Designing a minibinder for a Methanocella LpdD-like protein

The target, from a Methanocella LpdD-like chaperone-like domain-containing protein: MNSQIVLEKSAGRLTVRLSATRIGPDLLVVISGGAAHIGAVGAGNTCSGLASSSVITMPGHRDDRIAKDAAELLAKKFDCNCVVVVGVHYDDITPQEIKDVMIMSNSLISEMEEALRTAE

The starting binder, 63 residues long: QLDNEELKIRYMKNDGGKQKYTRATITEDEKGTIKVKIEKDGKKPTFKAKDKKEALKIAFSFL

The binder's first strand pairs with the target's N-terminal strand through backbone hydrogen bonds, while its helix rests against a target helix around Glu111 and Ala115. All structures and binding outcomes here are computed rather than measured. Each candidate is made from, and compared with, the baseline, meaning the best design so far.

Problem: L7R/M12R changes binder Leu7, which lies against target Leu7 and Lys9, and binder Met12, whose backbone pairs with target Gln4. Is this a predicted downgrade, upgrade or lateral move?

Solution: A large downgrade, with no reliable bound arrangement. Arginine may be poorly suited beside the target's nonpolar Leu7 and positive Lys9, though either mutation could be responsible.

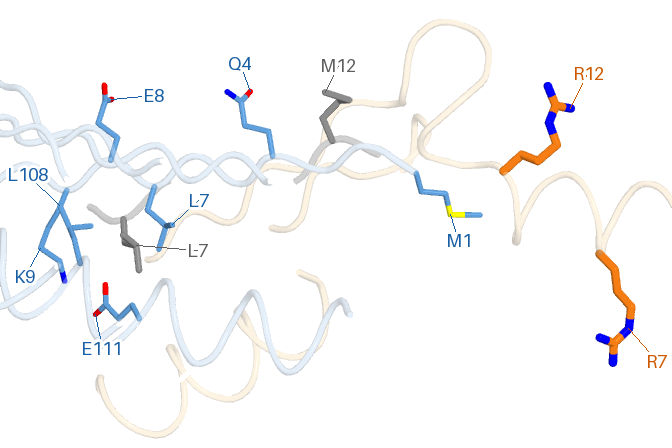
L7R/M12R laid onto the earlier pose near target Gln4, Leu7 and Lys9, with old side chains gray, new ones orange and target residues blue. Here and below, any dashes link polar atoms that lie close in one sampled model; the text goes by what most predictions agree on, which may be fewer bonds.

Problem: Binder Glu5, in a loop, grazes target Lys9, Ser10 and Ala11, while Ile9, in the binder's first strand, meets target Ile5 and Leu7. Would E5L/I9P improve binding?

Solution: Probably not; it looks far worse, and the modelled complex is uncertain. Proline lacks a backbone amide hydrogen and tends to disrupt strands, making it a plausible but unproven cause.

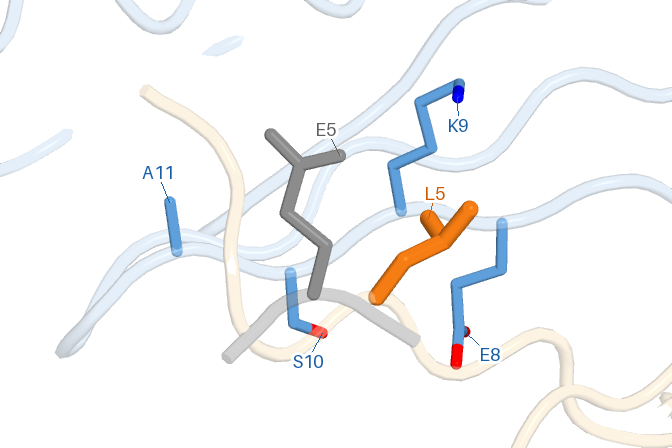
E5L near target Lys9, Ser10 and Ala11.

Problem: Binder Tyr11 contacts target Ser3, Ile5 and Ala119, and the binder's terminal Leu63 touches target Ala115. Is Y11F/L63I a stronger or weaker binder than the baseline?

Solution: Much weaker, by prediction, with no dependable placement. Removing a hydroxyl and shifting a branch are modest changes, and the contacts do not explain so large a loss.

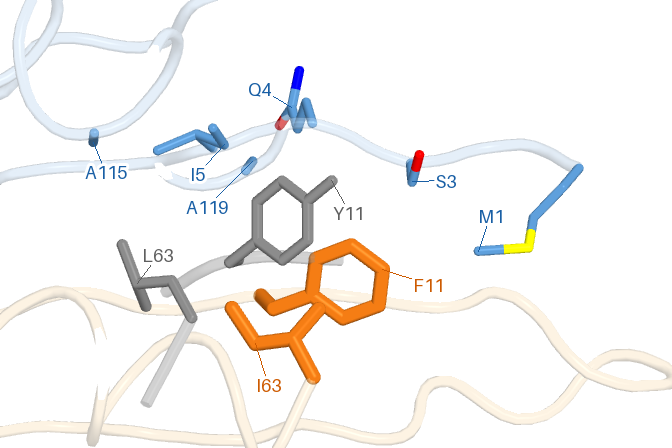
Y11F/L63I with target Ser3, Ile5, Ala115 and Ala119.

Problem: Binder Glu6 hydrogen-bonds to target Ser10, backbone to backbone. What is the binding verdict on E6K?

Solution: Unfavorable: far weaker predicted binding, and no settled pose. Lysine can make the same backbone bond, so the charge reversal may matter in some way the contacts do not reveal.

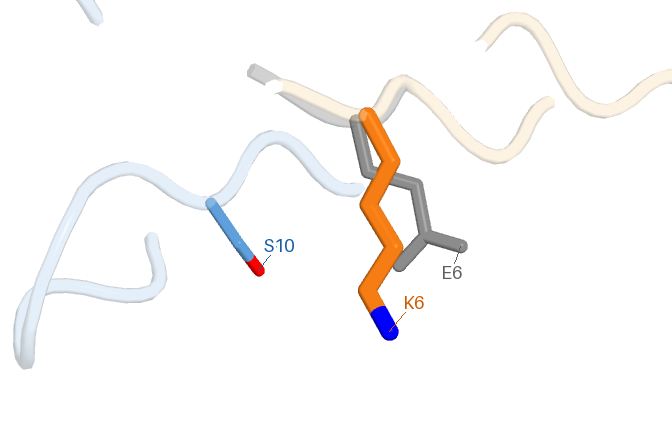
E6K laid onto the earlier pose beside target Ser10.

Problem: E6V/Y11A/Y21R replaces binder Glu6, paired with target Ser10; binder Tyr11, against target Ser3, Ile5 and Ala119; and Tyr21, on the binder's second strand without a lasting target contact. Is the expected effect on affinity positive, negative or null?

Solution: Negative, most likely. The binder cannot be placed reliably, and the three effects cannot be separated.

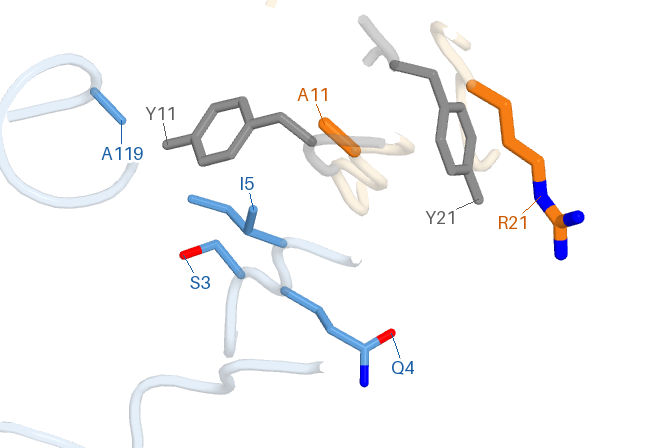
Y11A/Y21R with target Ser3, Ile5 and Ala119.

Problem: L7K alone changes the binder leucine that meets target Leu7 and Lys9. Should we expect a downgrade, an upgrade or neither?

Solution: A large predicted downgrade, leaving the pose uncertain. This isolates binder position 7: a positive charge probably fits poorly where leucine covers nonpolar surface beside a target lysine.

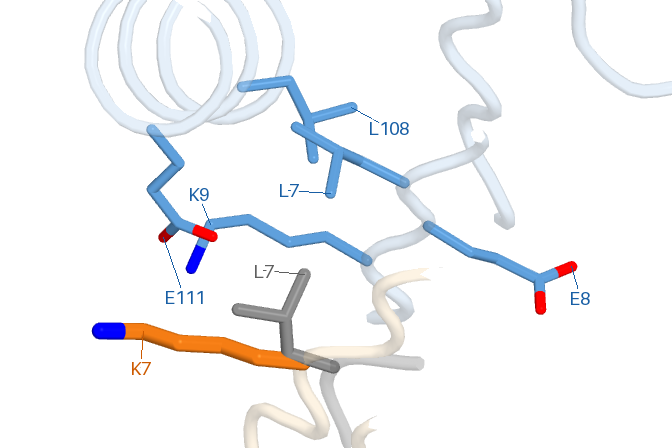
L7K near target Leu7, Lys9, Leu108 and Glu111.

Problem: L7A/Y11N shortens binder Leu7, which touches target Leu7 and Lys9, and binder Tyr11, which touches target Ser3, Ile5 and Ala119. Would it make the binder better?

Solution: Probably not; it looks far worse and yields no trustworthy complex. Alanine may be too short to replace leucine's packing, although the asparagine could also contribute.

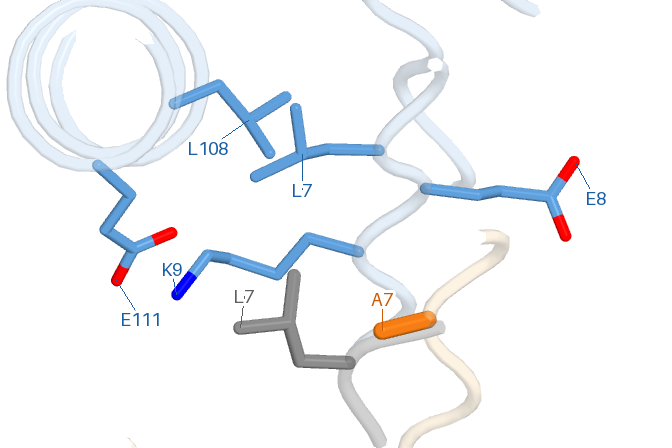
L7A laid onto the earlier pose near target Leu7, Lys9 and Leu108.

Problem: Y11F/M12K/T25I alters binder Tyr11, against target Ser3, Ile5 and Ala119; binder Met12, paired with target Gln4; and the binder's second-strand Thr25, which has no consistent target partner. Is predicted binding stronger or weaker?

Solution: Far weaker, without a clear bound position. Both Y11F and a positive residue at binder position 12 appear in earlier losses, but neither is tested alone.

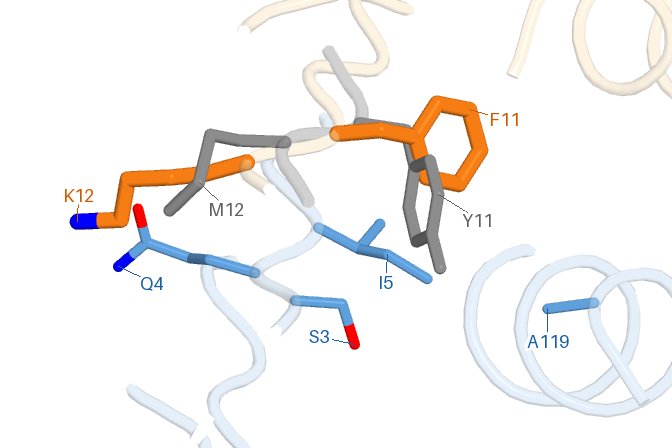
Y11F/M12K beside target Ser3, Gln4, Ile5 and Ala119.

Problem: L7V/Y11A trims the binder leucine against target Leu7 and Lys9 and the binder tyrosine against target Ser3, Ile5 and Ala119. What is the verdict?

Solution: Unfavorable: much weaker computed binding, with the arrangement unresolved. Valine is nonpolar but may lack leucine's reach, an inference clouded by the second mutation.

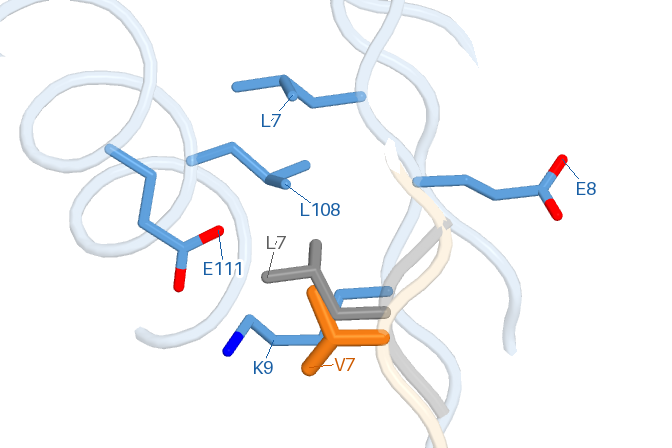
L7V near target Leu7, Lys9 and Leu108.

Problem: E6D shortens binder Glu6, the backbone partner of target Ser10, while keeping its charge. Does it rate as positive, negative or null for predicted affinity?

Solution: Negative, most likely, and no reliable pose emerges. Keeping the charge is evidently not enough. Aspartate generally suits strands poorly, though that would not explain the larger loss with lysine.

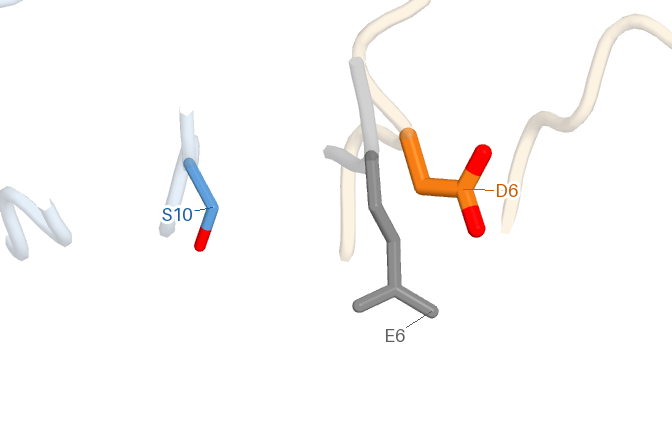
E6D beside target Ser10.

Problem: Leu56, in the binder's helix, rests on target Glu111. Should L56A count as a downgrade, an upgrade or a lateral move?

Solution: A predicted downgrade, with uncertain placement. Leucine probably covers the nonpolar stem of the target glutamate, which alanine would struggle to reach, and it may also support the binder's fold.

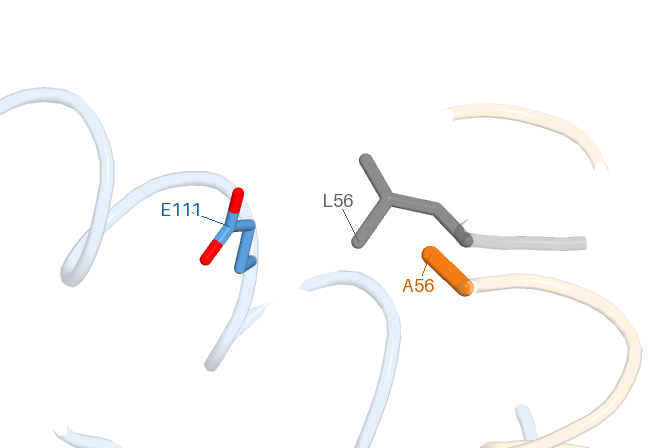
L56A beside target Glu111.

Problem: Binder Gln1 has no persistent target contact, and binder Glu6 pairs with target Ser10. Would Q1S/E6V make the binder better?

Solution: Probably, yes, and this candidate becomes the baseline. Binder Ser1 stays free of the target, while Val6 keeps the backbone bond. Valine's preference for strands might help, but that preference cannot explain the lysine result, and Q1S may contribute. E6V also appears in an earlier losing combination.

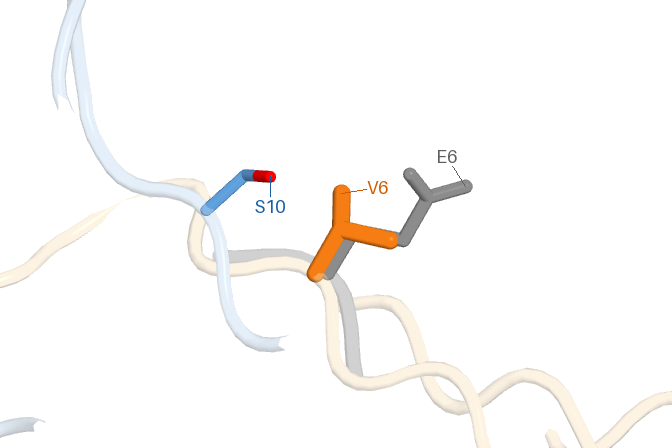
E6V beside target Ser10.

Problem: Thr27, on the binder's second strand, makes no regular contact with the target. Is T27Q stronger or weaker than the baseline?

Solution: Stronger, by prediction, so it joins Q1S/E6V in the baseline. Binder Gln27 makes no lasting target contact either, leaving the gain unexplained by the interface.

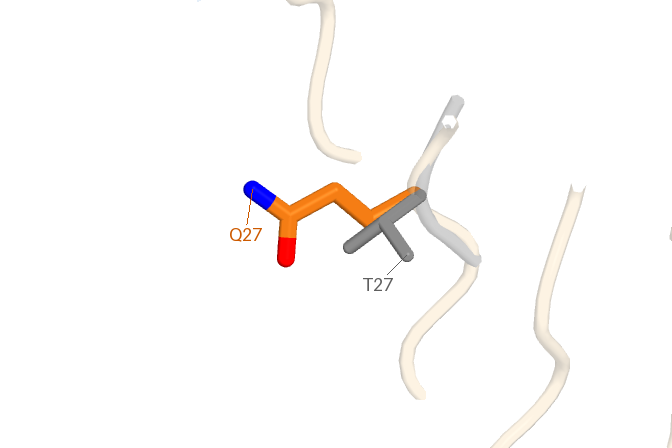
T27Q, with no target residue close enough to draw.

Problem: Y11A alone removes the binder ring that contacts target Ser3, Ile5 and Ala119. What is the binding verdict?

Solution: Indifferent: no real predicted change, and the baseline keeps tyrosine. Binder Ala11 only brushes target Asn2, Gln4 and Ile5. Binder Met12 gains backbone hydrogen bonding to target Ser3, and binder Lys13 meets target Met1. Meanwhile, binder Leu7, Ile9 and Leu63 lose their packing against target Leu7, Ile5 and Ala115, respectively. The gains may offset the losses.

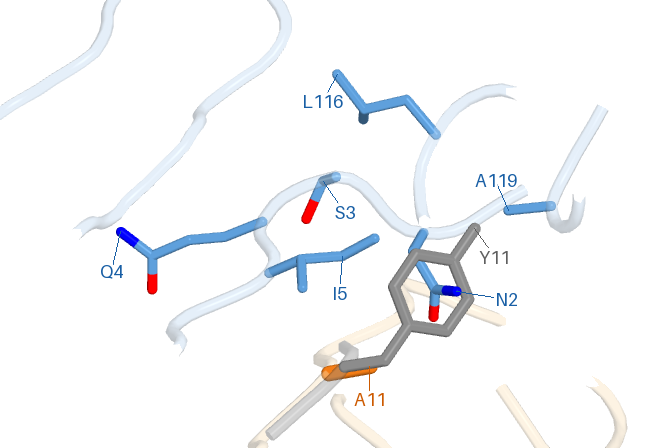
Y11A near target Asn2, Ser3, Gln4, Ile5 and Ala119.

Problem: Binder Ile9 sits against target Ile5 and Leu7. Is I9Q positive, negative or null for expected affinity?

Solution: Strongly negative, most likely, with no dependable complex. Polar glutamine probably matches this hydrophobic patch poorly. Together with the proline candidate, this suggests a need for a nonpolar residue that suits a strand.

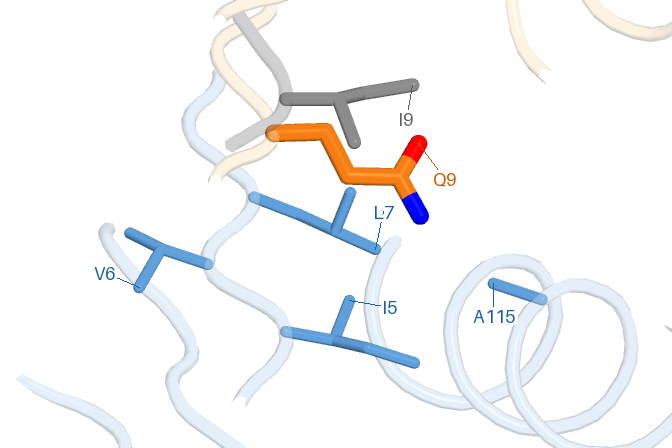
I9Q near target Ile5, Val6 and Leu7.

Problem: Asn4, in a binder loop, lightly touches target Ser10. Is N4T a downgrade, an upgrade or essentially level?

Solution: A predicted downgrade, so asparagine stays. Binder Thr4 skims target Ser10, Ala11 and Gly12, but binder Leu2 loses contact with target Met104. The branched threonine may reshape the loop and shift that leucine.

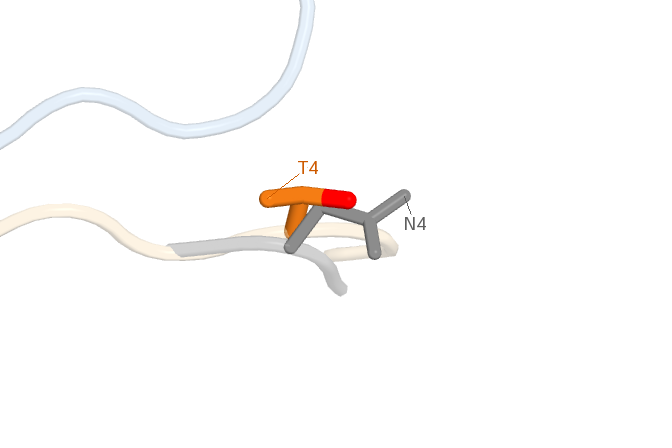
N4T, with no target residue near enough to draw.

Problem: D3K/R10E/Y21R changes three binder residues. Asp3, in a loop, grazes target Ala11 and Gly12. Arg10 pairs with and lies against target Val6, close to target Arg17. Tyr21 has no stable target contact. Would these mutations improve the binder?

Solution: Probably, yes, and all three are kept. Binder Lys3 brushes target Ala11, and binder Arg21 has no steady partner on the target. Binder Glu10 keeps the backbone bond to target Val6 but loses the packing, and no longer puts a like charge near target Arg17. Relief of that repulsion is a plausible reason, though no candidate isolates it.

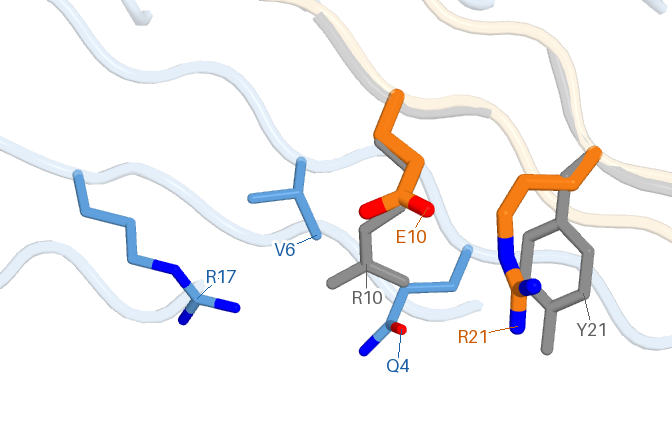
R10E/Y21R with target Gln4, Val6 and Arg17.

The best design overall carries Q1S/D3K/E6V/R10E/Y21R/T27Q. It has a confidently modelled interface and is predicted to bind far better than the start.

Its sequence: SLKNEVLKIEYMKNDGGKQKRTRATIQEDEKGTIKVKIEKDGKKPTFKAKDKKEALKIAFSFL

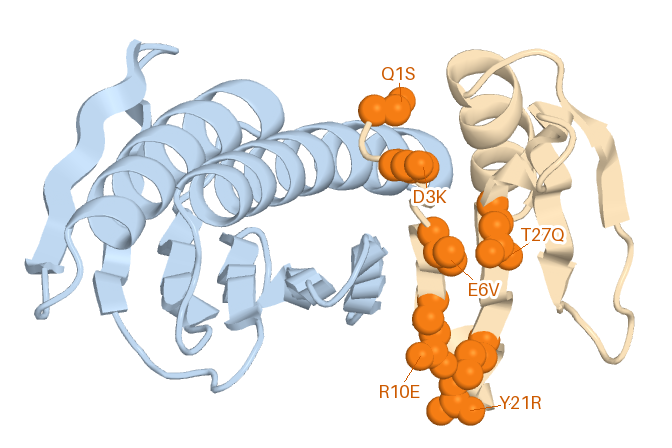
The whole final complex, with the target pale blue, the binder pale orange and side chains that differ from the start as orange spheres.

The predictions favor a binder strand whose positions 6, 8, 10 and 12 pair with the backbone of target Ser10, Glu8, Val6 and Gln4. Between them, binder Leu7 and Ile9 supply nonpolar packing against target Ile5, Leu7 and Lys9. Binder Tyr11 extends that surface, although alanine is tolerated in one background. Valine at binder position 6 and glutamate at 10 are favored only as parts of combinations, while glutamine at 27 helps without a steady contact.

Bulky nonpolar side chains flank the strand. Binder Leu2 reaches target Ala11, Asp100 and Met104, and binder Leu56, Phe60 and Leu63 cover the target helix from Glu111 to Thr118; of these, only Leu56 is tested alone. The final model also has salt bridges from binder Glu5 to target Lys9 and from binder Lys52 to target Glu111, though Lys52 sits near the like-charged target Lys9.

In the binder, the predictions argue against lysine or aspartate at 6, positive charge and perhaps shorter side chains at 7, glutamine and probably proline at 9, threonine at 4, and trimming Leu56 to alanine.